The site on this ABM domain-containing protein from Bacillales posed a mixed chemical problem. Its helices and strands set hydrophobic side chains among amides, tyrosines and charges of both signs, so a helical minibinder had to cover nonpolar surface while accommodating the polar groups around it. All structures and outcomes here were computed rather than measured, so every effect on binding is a prediction.

Target sequence: MFVKVYQYHIQKNKVDEYLAIQEKASEIYGRHLDFHTMYLNSKDDATKWIEISRYKDENEYQKSMDMINQQEEIQELFKAFQSLLVTDKSEISEEDFIEKKEKYTF

Starting binder, the initial running best: QLSEEDKKYAQLLIDMGLKRFEKAAKTKPPEEAIEEAKDALFFLKFVFKRRFGKKAKEQIEIAEKAFEEAVKEYLEAVKEENQ

A model of the two together, with the target as the first chain:
């Protein structure tokens, strides 16, 4: 599987708004592709979040994102997301991975 | 490097961001319209880094220049109207 990992910092008092934005973004993404996403909040830094998204096919992901990024709706959600970032920690880091193995008991 | 298709896609997004600014310039106070231009440019830089990685530099510079010119022309027009 193709995996994207994002890291960013969300204002502590904006968690509910952040999760609402992510719900709306998931609805838009779900019109175009299948995915699995986890939203992780750091236990050591309440502002720090990790977003892990898994996709079946990198080429289909890229084609879908090229279409999604042209939608006014996603641009408005990105603006709202950007407004929730901690002012002096507004960078969004991202790294791509290839999932080699998955193991679970539940 | 970037293909002609990739350059066309990047230009399409730049043009959409400029239209987003143009709409704000017609409907909002100047300071809100300028903020809209900044938001549109930030979105483009994020998307170009995502899509093109290290090859994004030229397209980011094109976007930055396009918005700089658009904002400059807008502010000159606002200044003229207020005089």
């Amino acid at each position: 599987m193709f995996v994207k990992v994002y890291q960013y910092h969300i204002q502590k008092n904006k968690v509910d708004e952040y999760l609402a934005i992510q719900e709306k973004a998931s609805e838009i993404y779900g019109r175009h592709l299948d995915f699995h996403t986890m939203y992780l909040n750091s236990k050591d830094d309440a502002t720090k979040w990790i977003e892990i998204s898994r996709y079946k096919d990198e080429n289909e992901y890229q084609k879908s994102m090229d279409m999604i990024n042209q939608q006014e709706e996603i641009q408005e959600l990105f603006k709202a997301f950007q407004s929730l970032l901690v002012t002096d920690k507004s960078e969004i880091s991202e790294e791509d991975f290839i999932e080699k193995k998955e193991k679970y008991t539940f | 490097q970037l293909s002609e298709e990739d350059k066309k896609y990047a230009q399409l997004l730049i043009d959409m961001g400029l239209k987003r600014f143009e709409k704000a310039a017609k409907t909002k106070p100047p300071e809100e319209a300028i903020e809209e231009a900044k938001d549109a440019l930030f979105f483009l830089k994020f998307v170009f880094k995502r899509r093109f990685g290290k090859k994004a530099k030229e397209q980011i510079e094109i976007a930055e220049k396009a918005f700089e010119e658009a904002v400059k022309e807008y502010l000159e027009a606002v200044k003229e109207e207020n005089q």

## Trial 1: R50K

Binder R50, in helix 2, lay against target Y6 and E94. R50K made no appreciable difference to predicted binding and was not kept. The lysine met target K4 and E94 and hydrogen-bonded to Y6 and Y61, apparently an even exchange between long cationic side chains.

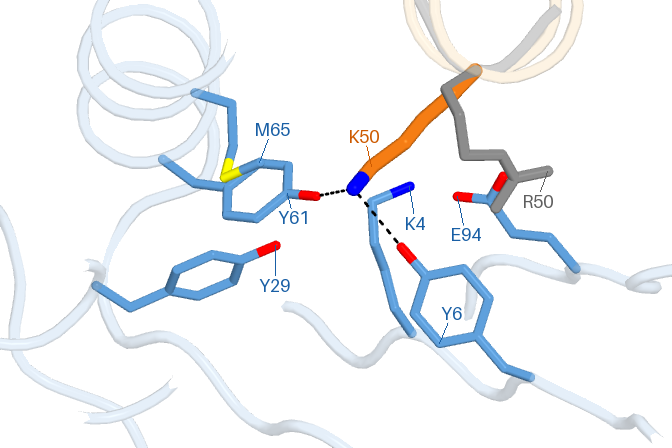
R50K near target K4, Y6, Y61 and E94, with the old side chain gray, the new one orange and target residues blue. The close-ups each come from a single predicted structure, whose polar contacts are dashed; a bond that most other predictions lack is treated as absent in the text.

## Trial 2: A40F

Binder A40, in helix 2, had no steady target contact. When A40F was introduced, predicted affinity rose, and this became the running best. The ring rested on target Q75, probably covering surface that alanine could not reach. Binder R20 also gained a salt bridge to target E76.

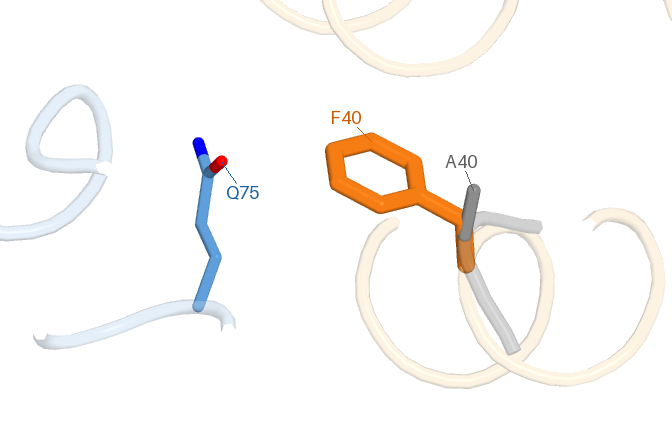
A40F beside target Q75.

## Trial 3: L12F+L13Q

Binder L12 and L13, in helix 1, both leaned on target Q70. Edited by L12F+L13Q, the binder was expected to bind far less strongly, and the pair was discarded. No reliable complex emerged, leaving the cause unresolved.

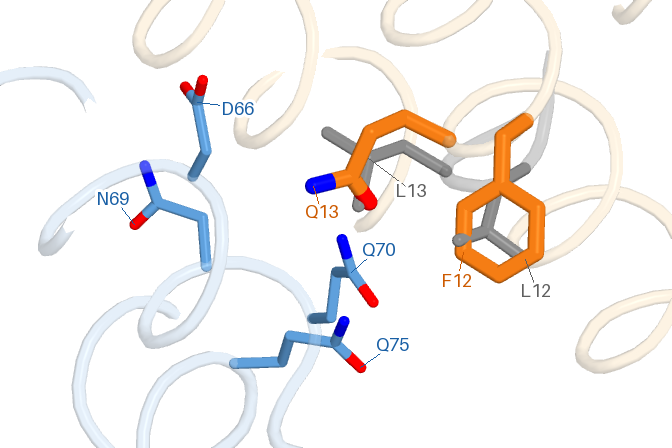
L12F+L13Q near target D66, N69, Q70 and Q75.

## Trial 4: E36T+F46L

In helix 2, binder E36 formed a salt bridge with target K79, and F46 contacted Y6, F78 and I92. After E36T+F46L, the binder was predicted to bind much more loosely, and neither replacement was kept. Its placement became uncertain. Losing the charge pair, the ring or both may have been responsible.

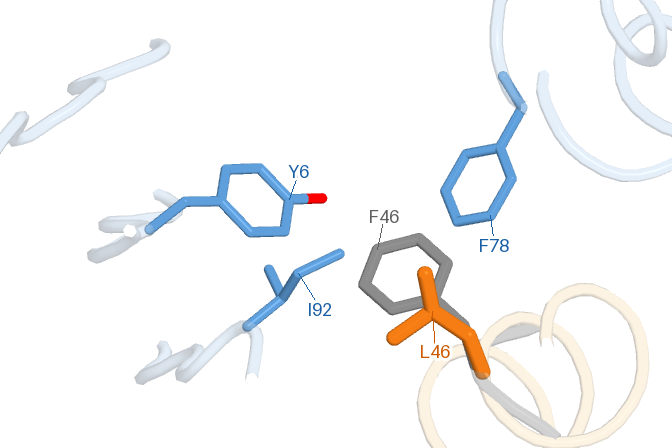
F46L, laid onto the earlier design's pose, near target Y6, F78 and I92.

## Trial 5: F40N

Binder F40 rested on target Q75. F40N made predicted binding weaker, so phenylalanine stayed. Like alanine, asparagine made no steady contact, suggesting that this position needed reach and a broad surface.

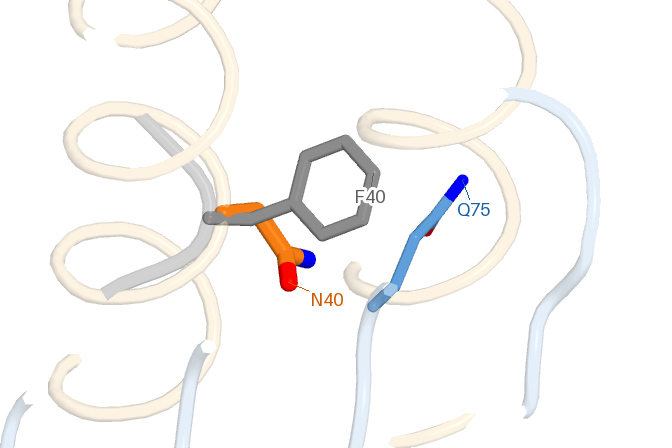
F40N beside target Q75.

## Trial 6: M16Y+F42L

Binder M16, in helix 1, touched target Q70, while F42, in helix 2, covered F78, Q82 and I92. With M16Y+F42L, computed affinity fell sharply, and the running best stood. The binder had no dependable docked position, so neither replacement could be singled out.

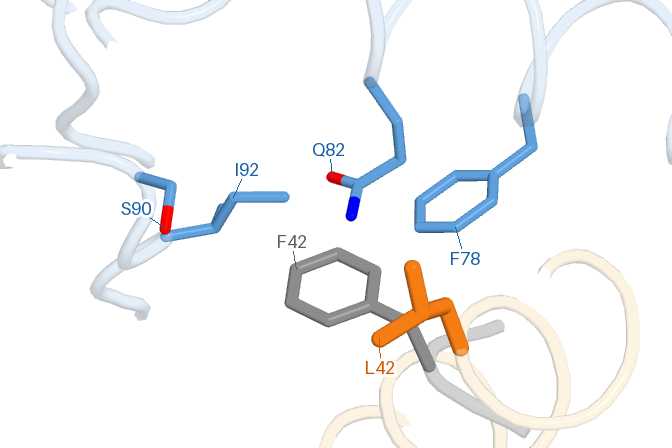
F42L near target F78, Q82, S90 and I92.

## Trial 7: F40Q+F42Y

Binder F40 contacted target Q75, and F42 contacted F78, Q82 and I92. Carrying F40Q+F42Y, the binder was expected to bind less strongly and was set aside. Glutamine only grazed Q75, and tyrosine kept F78 and Q82 but lost I92. Binder R20 gained contacts with target E72 and Q75, while binder E36 neared the like-charged target E76. Reduced nonpolar contact plausibly explained the decline.

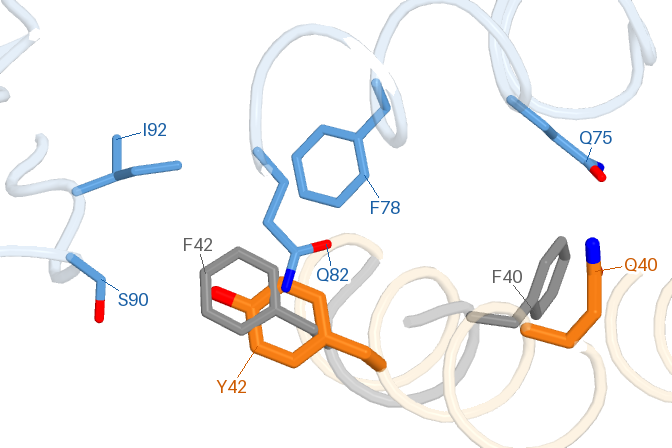
F40Q+F42Y near target Q75, F78, Q82 and I92.

## Trial 8: E36K+F42Q

Binder E36 paired with target K79, and F42 lay across F78, Q82 and I92. After E36K+F42Q, modelled binding was looser, and the pair was dropped. Lysine merely brushed target E76, and glutamine scarcely reached F78 and Q82. Binder Y9 and L12 also left target Q70. New bonds from binder R20 to target E72 and Q75 apparently could not offset these losses.

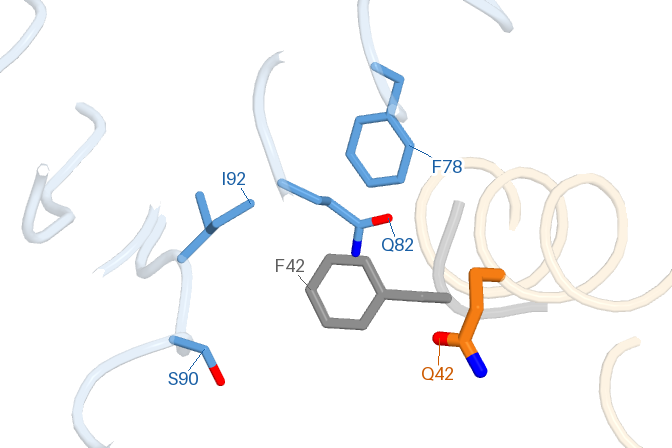
F42Q near target F78, Q82, S90 and I92.

## Trial 9: L12T+K55D

Binder L12 leaned on target Q70, whereas K55, in helix 3, had no steady target contact. L12T+K55D made predicted binding stronger, and both entered the running best. Threonine hardly touched Q70, aspartate made no steady contact, and binder Y9 lost its hydrogen bond to the backbone of target D66. The contacts did not explain the gain.

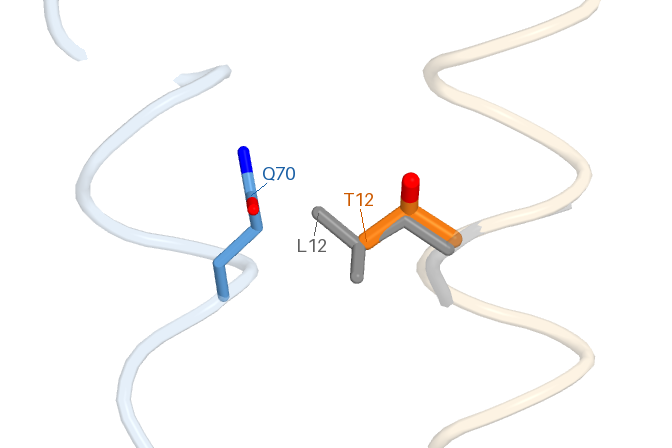
L12T beside target Q70.

## Trial 10: L13F+E36K

Binder L13 contacted target Q70, and E36 bridged to K79. When L13F+E36K was introduced, predicted affinity fell steeply, and neither was retained. No trustworthy arrangement was found. Charge reversal beside K79 was a plausible liability, although the larger residue at 13 could also have contributed.

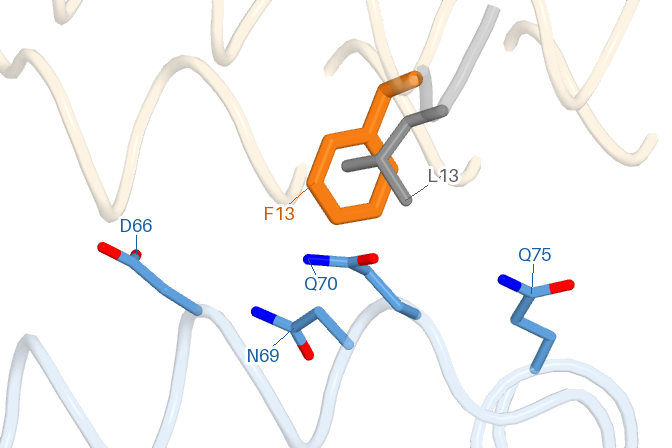
L13F near target D66, N69, Q70 and Q75.

## Trial 11: D39A+R50Q

In helix 2, binder D39 lay against target K79, while R50 touched target K4 and E94 and hydrogen-bonded to Y6. Edited by D39A+R50Q, the binder was expected to bind more strongly and became the running best. Glutamine hydrogen-bonded to target Y6, Y61 and N69, alanine skimmed K79 and Q82, and binder F42 reached target L85. A neutral amide able to donate and accept hydrogen bonds may have suited this polar cluster, but neither replacement was tested alone.

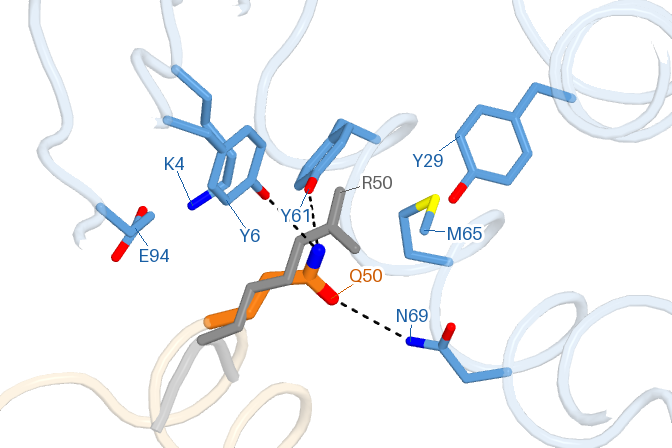
R50Q near target K4, Y6, Y61, N69 and E94.

## Trial 12: D6E

Binder D6, in helix 1, had no steady target contact. After D6E, the binder was predicted to bind about as before, and aspartate stayed. Glutamate kept the charge and likewise did not engage the target, which probably explained the similarity.

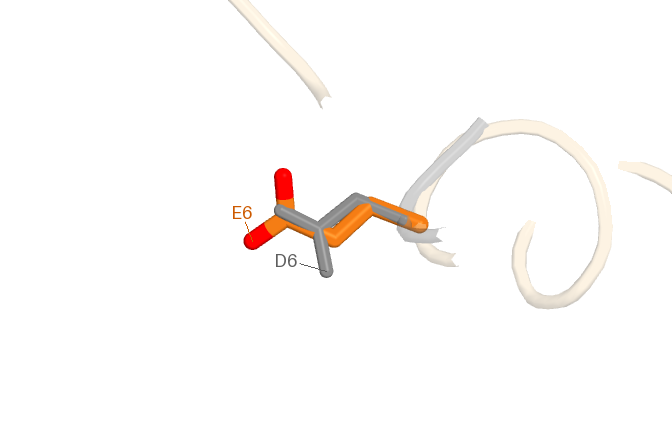
D6E, with no target residue close enough to draw.

## Trial 13: L13Y+F40N

Binder L13 touched target Q70, and F40 touched Q75. L13Y+F40N made computed binding weaker and was not adopted. Tyrosine lay against target N69 and Q70 and formed backbone hydrogen bonds at D66 and Q70, but asparagine lost Q75. Binder Y9 left target Q70, binder E36 approached target E76, and binder Q50 met target M65. Since F40N had been unfavorable alone, the tyrosine was not necessarily at fault.

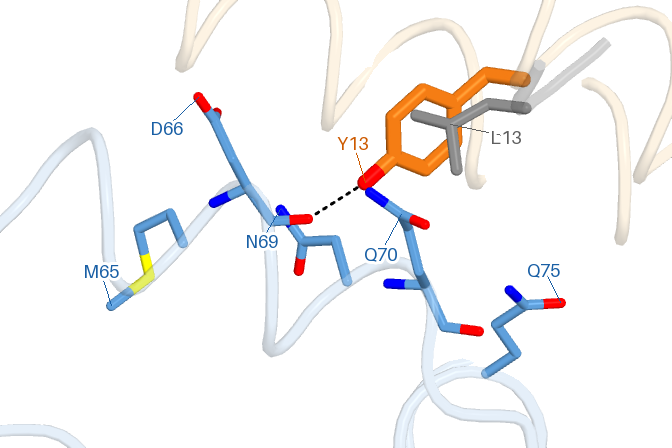
L13Y near target M65, D66, N69, Q70 and Q75.

## Trial 14: M16F+F42M

Binder M16 contacted target Q70, and F42 spanned F78, Q82, L85 and I92. With M16F+F42M, predicted affinity fell greatly, and the running best was unchanged. Phenylalanine still met Q70, but methionine made only glancing contact with F78 and Q82. Lost hydrophobic coverage may have mattered, though a ring at 16 had also accompanied the large decline in trial 6.

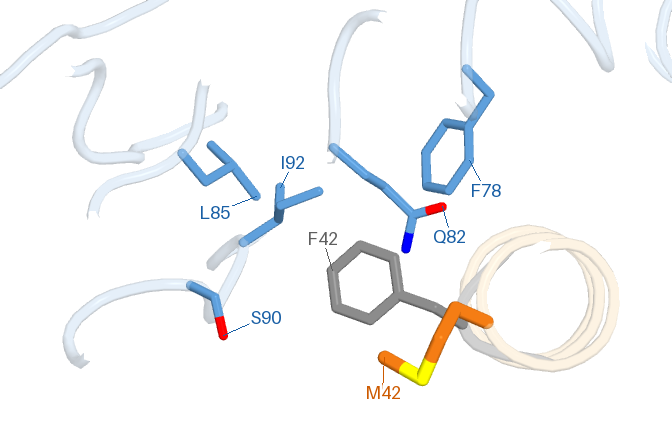
F42M near target F78, Q82, L85 and I92.

## Trial 15: E4K+E80L

Binder E4, in helix 1, and E80, in helix 3, had no steady target contacts. Carrying E4K+E80L, the binder was expected to bind about as strongly, and the pair was not kept. Neither new residue engaged the target, so the charge changes were probably too remote to matter.

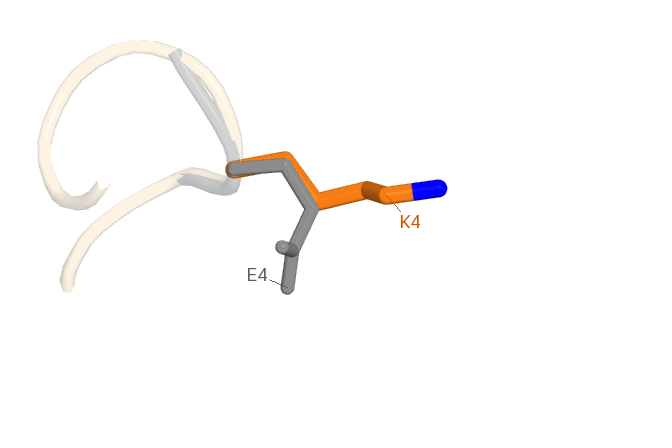
Binder replacement E4K, with no target residue close enough to draw.

## Trial 16: A39D+F42L

Binder A39 skimmed target K79 and Q82, while F42 covered F78, Q82, L85 and I92. After A39D+F42L, modelled binding remained much as before, and the running best stood. Leucine retained only Q82, but aspartate formed a salt bridge with K79, which may have compensated. Tolerance of leucine here cast further suspicion on M16Y in trial 6, although the backgrounds differed.

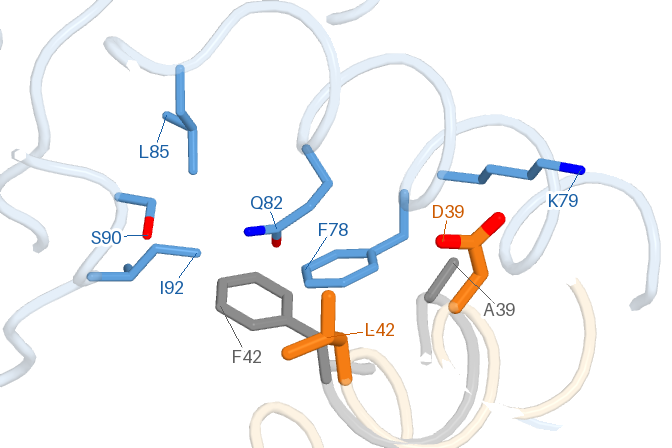
A39D+F42L near target F78, K79, Q82, L85 and I92.

## Trial 17: R20N+F42W

Binder R20, in helix 1, bridged to target E76 while lying near the like-charged K79, and F42 covered F78, Q82, L85 and I92. R20N+F42W made predicted binding weaker and was not retained. Tryptophan kept those contacts and added target F81, but asparagine lost the salt bridge and only brushed K79. Binder E36 neared target E76, and binder Q50 lost its hydrogen bond to target N69. These polar changes may have outweighed the added coverage.

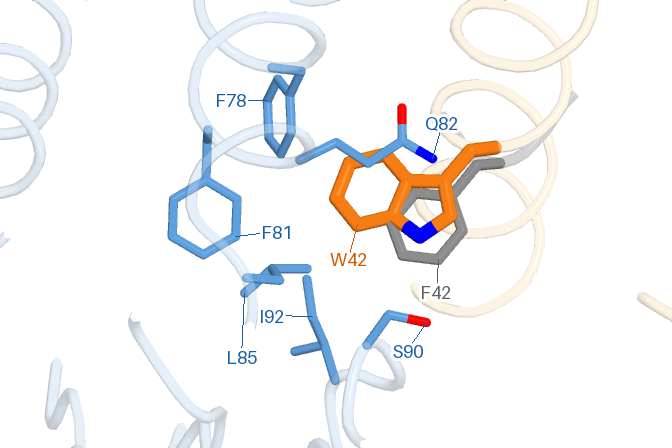
F42W near target F78, F81, Q82, L85 and I92.

## The final design and the target's preferences

The best design overall came from trial 11 and carried L12T+D39A+A40F+R50Q+K55D. It was predicted to bind far better than the starting binder, with a confidently modelled interface.

Final sequence: QLSEEDKKYAQTLIDMGLKRFEKAAKTKPPEEAIEEAKAFLFFLKFVFKQRFGKDAKEQIEIAEKAFEEAVKEYLEAVKEENQ

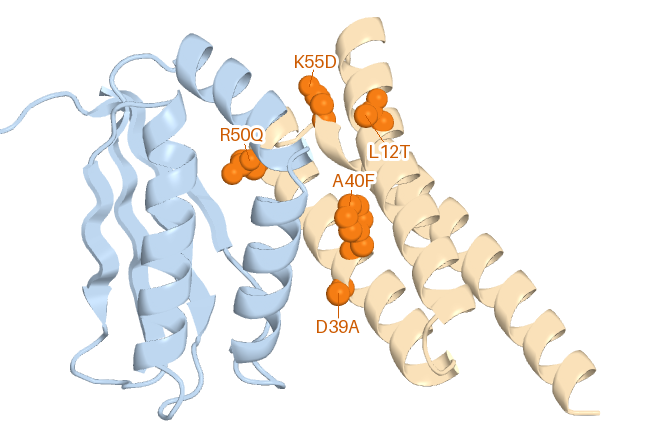
The final complex, with the target pale blue, the binder pale orange and side chains differing from the start shown as orange spheres.

The predictions favored a row of phenylalanines on binder helix 2: F40 on target Q75, F42 over F78, Q82, L85 and I92, F43 against N69, Q75 and F78, and F46 against Y6, F78 and I92. The evidence was clearest at 40, where alanine and asparagine each did worse. No variant replacing F42 improved the design, though all carried a second replacement.

Around these rings, the favored design placed binder Q50 among target Y6, Y61 and N69, and paired binder R20, E36 and R51 with target E76, K79 and D66, respectively. Binder Y9, L13 and M16 gathered around target Q70, with V47 against N69. Binder Y9, F43, V47 and R51 were never varied, so their roles rested on modelled contacts alone.

The predictions argued against small or polar residues at binder position 40 and, more tentatively because these came in pairs, against rings at 16, leucine at 46, glutamine or methionine at 42, and removing the charges at 20 or 36.